Antibody variants against the phosphocarrier protein HPr

Our target is the phosphocarrier protein HPr: MASKTITMTNPTGLHTRPGGVFVAKAKEFESKVEVENEGKKVNGKSLLKLLSIGIKNGSEVTVHAEGPDADQAVEVLGELLATIRD

We start from this antibody Fv, numbered sequentially along each chain: VH: EVQLVQSGAEVKKPGASVKVSCKASGYFFAFLNIHWVRQAPGQGLEWIGGIFPLGGLPKYRQKFQGRVTMTADTSTSTVYMELSSLRSEDTAVYYCARPGDDDDYYYSNDVPAVWGQGTLVTVSS VL: DVQVTQSPSSLSASVGDRVTITCRSSQSVLNWSGTNLLSWYLHKPGKAPQLLIYEASNRASGVPDRFSGSGSGTDFTLTISSLQPEDFATYYCMQHLGNPLTFGQGTKVEIK

Modelled complex:
């Protein structure tokens, strides 16, 4: 189990378009990926679930991964969340 | 609920190309993997490839690499599959399909669950 | 590529019969977490395929209880406990452990 916490800096948070970019990237990893915001942890490969946890500008978001590429997954996906715009 | 509606039947000559469309009705189109699967007469189901419409790269079965192109137009909620250099063996019903949308861990990643109605492509001289 | 092979290629049965179809993959479809990435579909002429079973044993939404899946690794079974008139169709297994996704050759279930 690996994890990485980032601060969401996208002024509009993680809405439909940037959420879709994240989900597309998450699906490249074999590991199970979950995203946690405000104690709610959801499937990071499901856009519907990801949108349901209300990630906004300033949110402290944690990416969790378990599996063969878990360390790479949290690093790549965490960096993506921290830098994503739109 | 997202439904998939495909373009109509096509008749083509060997050597031509065909472009089949798959239009989604729904909010989440751009965020679903769209698979293409075909069935030739008297044959089983065959996966051709898939695409994630928003920012994703298409993935193709090796036997179609070089002859197939999958694209998406998010402004019209439509994906396309173009198959070139058609042969009689390409005569088939072509389906687009997407994962189910209600299961968190329904390995919906790459499981075709909701299917379009199919498009018959006939290649004859 | 992972190949999946079904047996039998066809069978004839009567309404009420128990039907069993097997699927064997050329290598294990068990992923790192112990989940079998194998699904079963029903396909009738003129209609789109219908997902029946995912992850070897889980029924998809709306699929009747008479359908069940079992097996692990390389050997899988679809069982129809009491065949109904609407169950005459061709059945396919499909693995999705990796690309390409591959389907079995199909098992046609016909009425006697």
């Amino acid at each position: 189990m690996a994890s990485k916490t980032i601060t969401m800096t996208n002024p509009t948070g993680l809405h439909t378009r940037p959420g879709g970019v994240f989900v597309a990237k998450a699906k490249e990893f074999e590991s199970k990926v979950e995203v946690e915001n405000e104690g709610k942890k959801v499937n990071g490969k499901s856009l519907l679930k990801l949108l349901s946890i209300g990630i906004k500008n300033g949110s402290e978001v944690t990416v969790h991964a378990e599996g063969p590429d878990a360390d790479q997954a949290v690093e790549v996906l965490g960096e993506l969340l921290a830098t994503i715009r739109d | 609920e997202v439904q998939l509606v495909q373009s109509g039947a096509e008749v083509k000559k060997p050597g031509a190309s065909v472009k089949v469309s798959c239009k989604a009705s729904g909010y989440f189109f751009a965020f679903l993997n769209i698979h293409w699967v075909r069935q030739a007469p008297g044959q089983g189901l065959e996966w051709i490839g898939g695409i994630f419409p928003l920012g994703g790269l298409p993935k193709y079965r090796q036997k179609f690499q070089g002859r197939v192109t999958m694209t998406a137009d998010t402004s019209t909620s439509t994906v396309y599959m173009e198959l070139s250099s058609l042969r009689s063996e390409d005569t088939a019903v072509y389906y687009c399909a997407r994962p189910g949308d209600d299961d968190d861990y329904y390995y919906s990643n790459d499981v075709p669950a909701v299917w379009g109605q199919g498009t018959l492509v006939t290649v004859s001289s | 590529d992972v190949q999946v092979t079904q047996s039998p290629s066809s069978l004839s049965a009567s309404v009420g019969d128990r039907v069993t179809i097997t699927c064997r993959s050329s290598q294990s479809v068990l992923n790192w977490s112990g989940t079998n990435l194998l699904s079963w579909y029903l396909h009738k002429p003129g209609k789109a395929p219908q997902l029946l079973i995912y992850e070897a044993s889980n029924r998809a939404s709306g699929v009747p209880d008479r359908f069940s899946g079992s097996g692990s690794g390389t050997d899988f079974t679809l069982t129809i406990s009491s065949l109904q008139p609407e169950d005459f169709a061709t059945y396919y297994c499909m693995q999705h452990l990796g690309n390409p996704l591959t389907f079995g050759q199909g098992t046609k279930v016909e009425i006697k």

Every structure and binding outcome here is a computed prediction, with no measurement behind it.

Our first trial is light-chain W32R. In the parent, meaning the best design so far, Trp32 of CDR-L1 hydrogen-bonds to the backbone of target Glu30 and lies against Glu30, Ser31, Lys32, Glu66, Gly67 and Pro68. The predicted verdict is a loss. The variant has no reliable pose, but arginine probably cannot replace that broad ring, even with glutamates nearby.

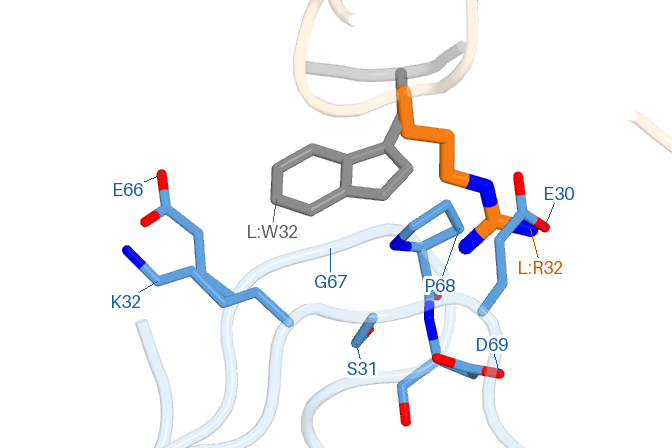
Light-chain W32R is laid onto the parent's pose, with the old side chain gray, the new one orange, and target Glu30 to Lys32 and Glu66 to Asp69 blue. The close-ups each come from a single predicted structure, whose polar contacts are dashed; the text counts only contacts that most of the models share.

Next comes heavy-chain N109L in CDR-H3, where Asn109 just grazes target Lys27 and Lys45. Predicted binding drops. We get no trustworthy pose, and such faint contacts in the parent do not explain the loss.

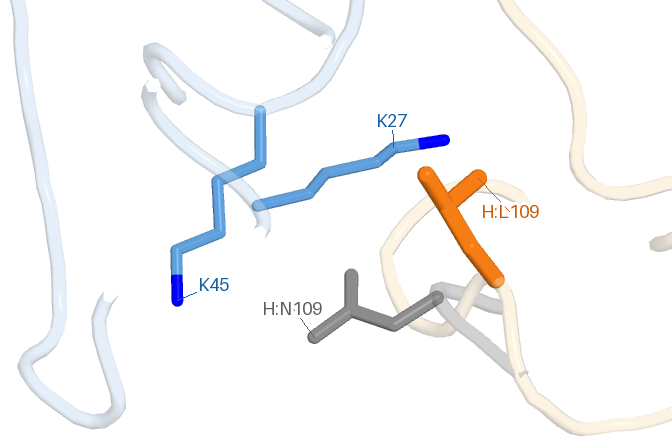
Heavy-chain N109L is laid onto the parent's pose beside target Lys27 and Lys45.

Light-chain W32Y puts a different aromatic ring where tryptophan covers the target's Glu30 and Pro68 region. This change is expected to reduce affinity. Its pose is uncertain, though tyrosine may be too small, and its hydrogen-bond donor too differently placed, to stand in.

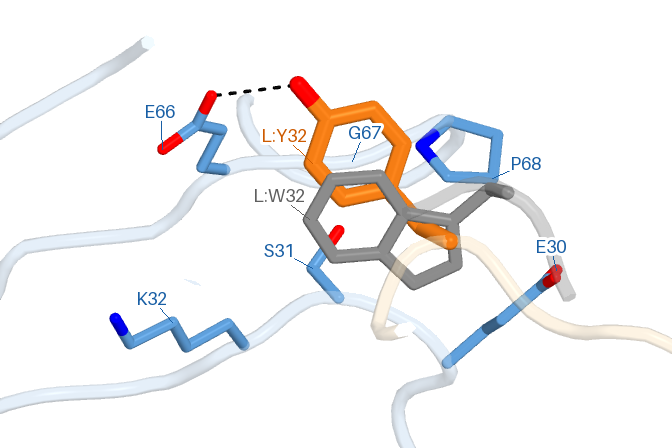
Light-chain W32Y appears with target Glu30 to Lys32 and Glu66 to Pro68.

Now take heavy-chain N109Y, replacing the asparagine that brushes target Lys27 and Lys45 with a ring. The antibody is predicted to bind less readily. With no dependable pose, the cause stays open.

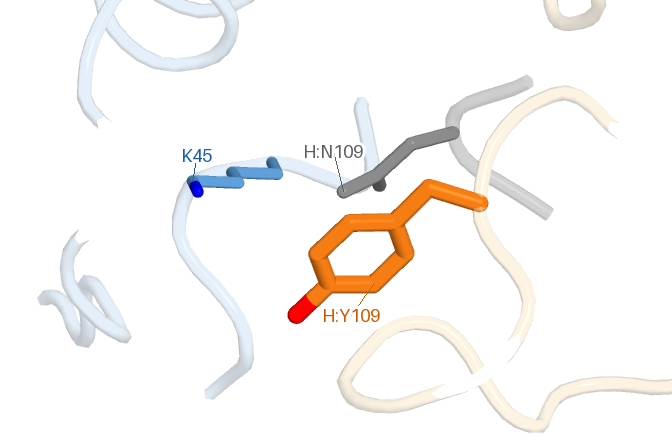
Heavy-chain N109Y appears with target Lys45.

Light-chain W32V swaps the tryptophan spanning target Glu30 to Lys32 and Glu66 to Pro68 for a small, branched residue. Introduced into the parent, it produces a loss in computed binding. The complex cannot be placed with confidence, but all three replacements suggest that this patch favors the breadth and hydrogen bond of an indole.

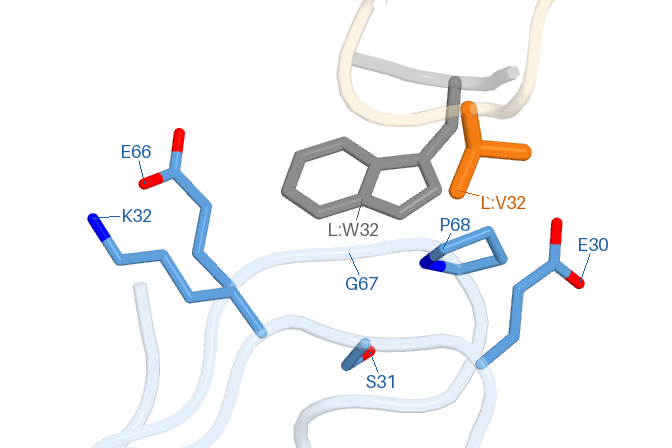
Light-chain W32V is laid onto the parent's pose among target Glu30 to Lys32 and Glu66 to Pro68.

We move to CDR-H2 for heavy-chain F52D. Phe52 rests on Ala24 in a target helix. The variant loses predicted affinity and has no convincing pose. Presumably a short, charged side chain is a poor partner for alanine's methyl group.

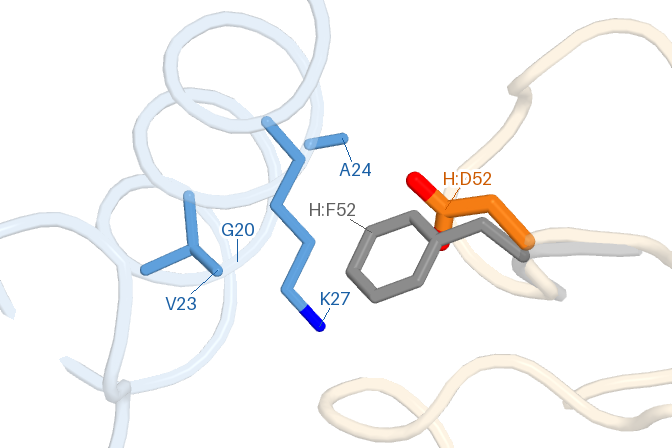
Heavy-chain F52D is laid onto the parent's pose near target Gly20, Val23, Ala24 and Lys27.

Heavy-chain Y105F removes the hydroxyl from a CDR-H3 tyrosine that makes no consistent target contact. The computed verdict is a loss. No reliable pose emerges, and the parent's contacts offer no explanation.

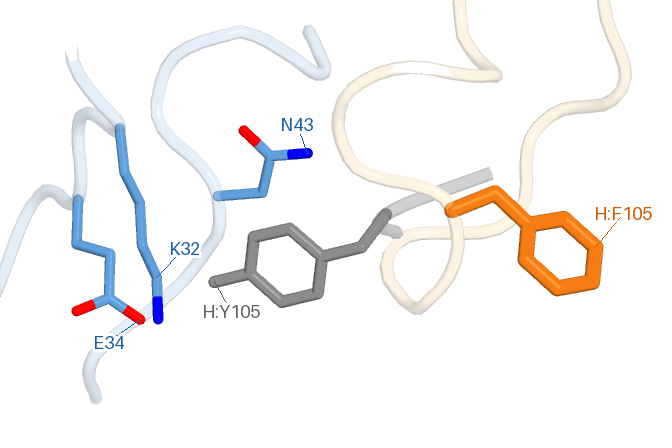
Heavy-chain Y105F appears with target Lys32, Glu34 and Asn43.

In CDR-H1, heavy-chain Y27W enlarges a tyrosine that only skims target Thr16. Modelled binding falls. The larger ring might disturb its own loop, but without a credible pose that is a guess.

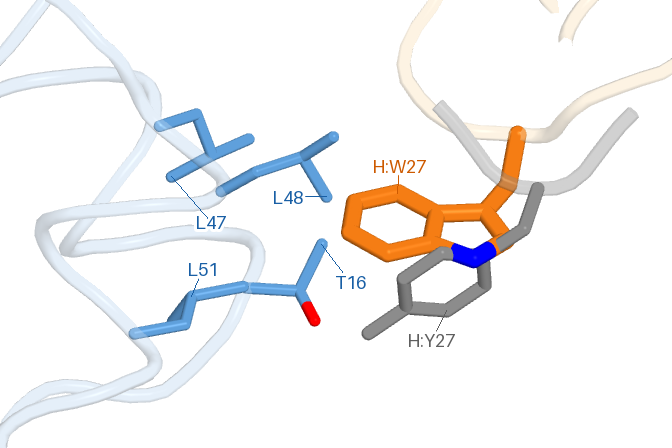
Heavy-chain Y27W appears with target Thr16, Leu47, Leu48 and Leu51.

Heavy-chain F52Y adds a hydroxyl to the ring resting on target Ala24. It is expected to leave affinity about the same. Tyrosine keeps that contact and also reaches target Val23. Set beside the aspartate result, this suggests that the ring is what matters. The starting design remains our parent.

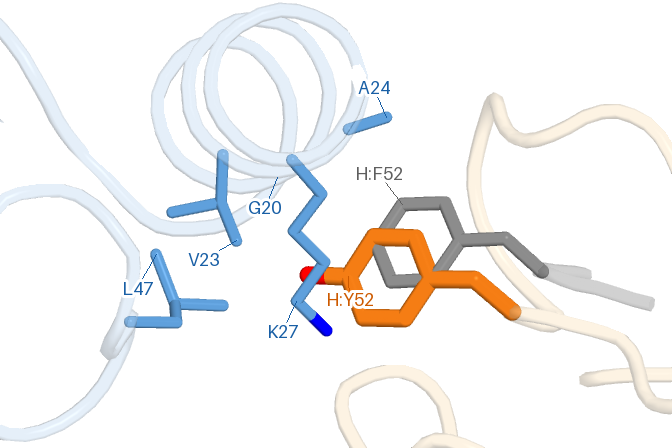
Heavy-chain F52Y appears with target Gly20, Val23, Ala24, Lys27 and Leu47.

Now consider heavy-chain N33D + light-chain G98R. Asn33 in CDR-H1 grazes target Lys27, while Gly98 in CDR-L3 has no lasting contact. The antibody is predicted to bind far more readily, and this becomes the parent. Heavy-chain Asp33 forms a salt bridge with target Lys27, and light-chain Arg98 just reaches target Glu30. The pose also shifts: heavy-chain Phe31 leaves target Gly20 and picks up Leu48 and Leu51, while heavy-chain Phe52 gains target Val23. Matching charges and better nonpolar packing plausibly both help, but we cannot divide the credit between the two changes.

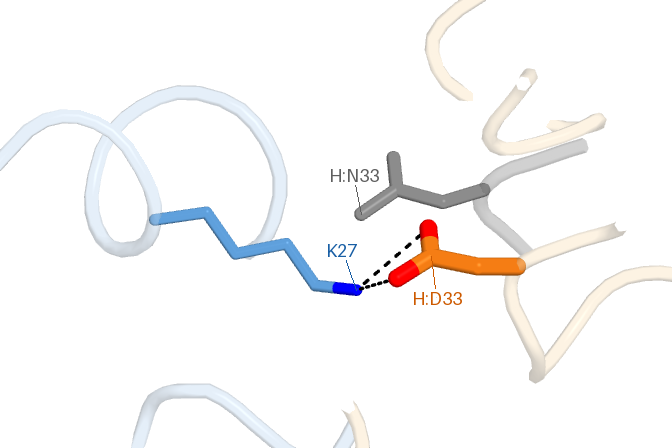
Heavy-chain N33D appears with target Lys27.

On this parent we see heavy-chain N109L again, with Asn109 now lightly touching target Asn43, Lys45 and Ser46. It produces a gain in predicted binding and is carried forward. Leucine settles against target Ser46. Notice that the same change lost earlier. The shifted pose has probably given it a surface to lie on, so a change's value can depend on its background.

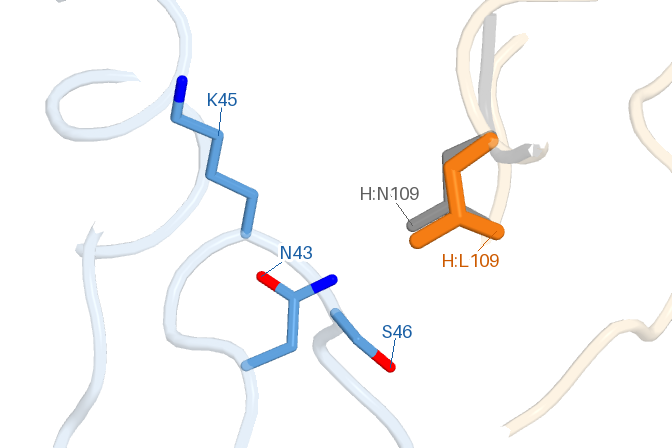
Heavy-chain N109L appears with target Asn43, Lys45 and Ser46.

Heavy-chain G55L adds a side chain in CDR-H2, where glycine scarcely meets target Ala24. The variant gains predicted affinity and becomes the parent. Leu55 lies against target Arg17 and Val21. Elsewhere in the heavy chain, Phe31 gains target Thr16, Phe52 loses target Val23 and Lys27, and Leu54 loses target Gly20. Covering the valine and the arginine's hydrocarbon stem likely outweighs those losses.

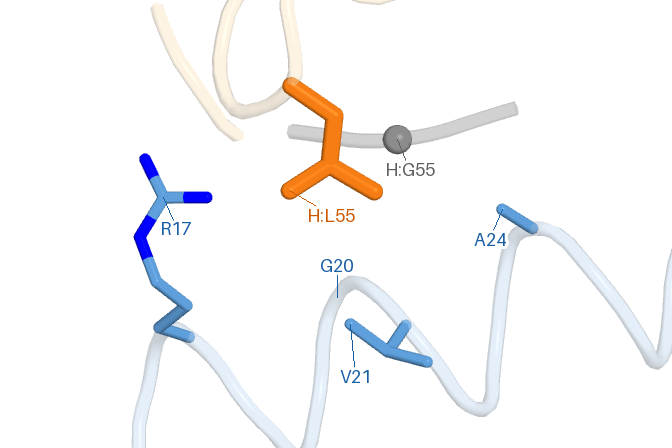
Heavy-chain G55L appears with target Arg17, Gly20, Val21 and Ala24.

Heavy-chain L54V + L55F reshapes two neighbors, Leu54 on target Thr16 and Leu55 on target Arg17 and Val21. The predicted verdict is a large loss, so both leucines stay. Val54 touches target Thr16 and Leu47, but Phe55 finds no stable contact. Heavy-chain Phe52 trades target Ala24 for Val23 and Leu47, and heavy-chain Tyr106 gains target Lys45. Meanwhile heavy-chain Asp102 stops packing against target Ser46, and light-chain Arg98 loses the salt bridge that it makes with target Glu30 in the parent. A rigid ring may fit poorly where leucine sat, although neither change is tested alone.

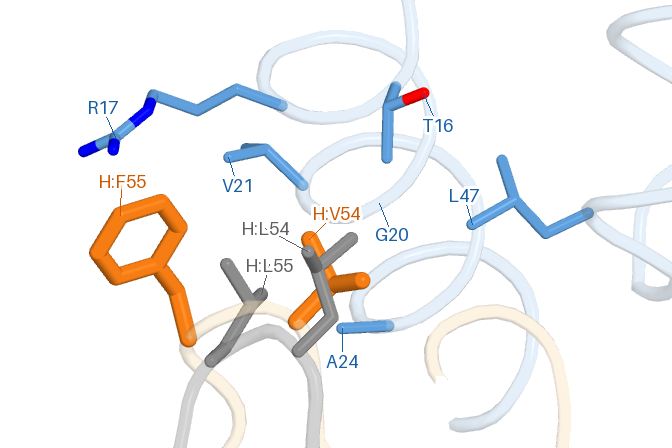
Heavy-chain L54V + L55F appears with target Thr16, Arg17, Gly20, Val21, Ala24 and Leu47.

Heavy-chain D102W replaces a CDR-H3 aspartate that hydrogen-bonds to target Ser46 and sits against Ser46 and Lys49. Computed binding drops, and we keep the parent. Tryptophan makes no steady contact, and heavy-chain Leu109 moves from target Ser46 to Lys45. This polar spot seems to prefer a small hydrogen-bond acceptor to a bulky ring.

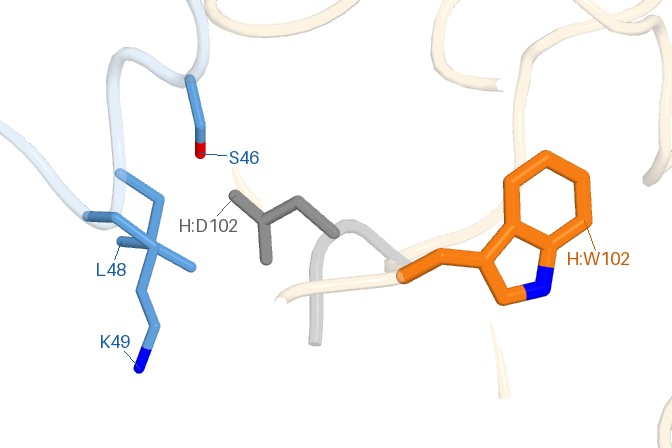
Heavy-chain D102W appears with target Ser46, Leu48 and Lys49.

Heavy-chain D110N + P112L alters two CDR-H3 residues, neither in regular contact with the target. The pair is expected to reduce affinity and is not kept. The new residues also make no steady contact, yet heavy-chain Asp102 loses its hold on target Ser46 and Lys49, hydrogen bond included. Heavy-chain Tyr105 gains target Lys32 and Asn43, plus a hydrogen bond to the Val33 backbone. Perhaps one or both of the original residues help shape the loop that presents Asp102.

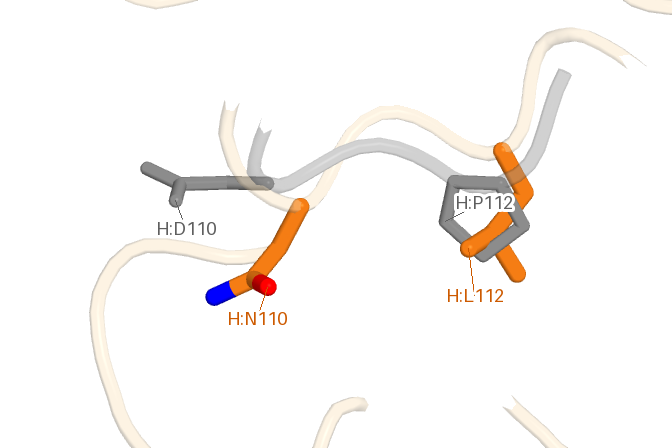
Heavy-chain D110N + P112L appears with no target residue close enough to draw.

The best design overall therefore carries heavy-chain N33D + G55L + N109L and light-chain G98R. It is predicted to bind far better than the start, and its interface is modelled with confidence.

Here is its sequence: VH: EVQLVQSGAEVKKPGASVKVSCKASGYFFAFLDIHWVRQAPGQGLEWIGGIFPLLGLPKYRQKFQGRVTMTADTSTSTVYMELSSLRSEDTAVYYCARPGDDDDYYYSLDVPAVWGQGTLVTVSS VL: DVQVTQSPSSLSASVGDRVTITCRSSQSVLNWSGTNLLSWYLHKPGKAPQLLIYEASNRASGVPDRFSGSGSGTDFTLTISSLQPEDFATYYCMQHLRNPLTFGQGTKVEIK

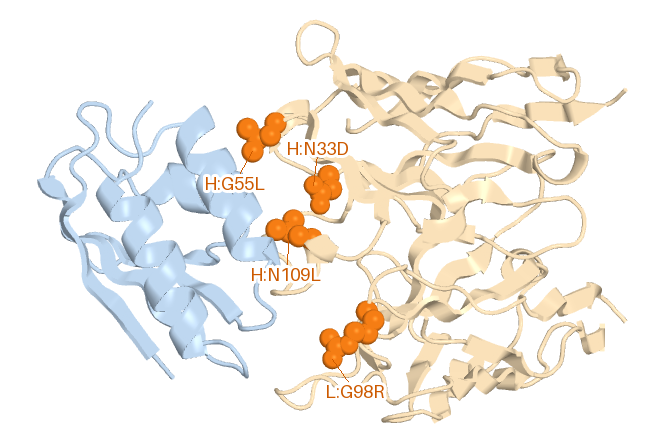
The whole final complex shows the target in pale blue, the antibody in pale orange, and side chains differing from the start as orange spheres.

So what does HPr want from a binder? Along its helices, the predictions favor nonpolar heavy-chain residues: Phe28 on target Leu48, Phe31 on target Thr16, Leu47, Leu48 and Leu51, phenylalanine or tyrosine at 52 over target Ala24, and leucines at 54 and 55 against target Thr16, Arg17 and Val21.

Around that core, they favor matched polar partners: heavy-chain Asp33 with target Lys27, light-chain Arg98 with target Glu30, and heavy-chain Asp102 with target Ser46 and Lys49. In this pose heavy-chain Leu109 also leans on Ser46, and heavy-chain Tyr106 lies on target Lys32 and Asn43 while hydrogen-bonding to the Val33 backbone. Light-chain Trp32 covers the target loops around Glu30 and Pro68.

The predictions argue against replacing that tryptophan and, in the heavy chain, against aspartate at 52, tryptophan at 27 or 102, phenylalanine at 105, and the valine and phenylalanine pair at 54 and 55. They also counsel care with CDR-H3 residues that make no contact themselves, since these may position the ones that do.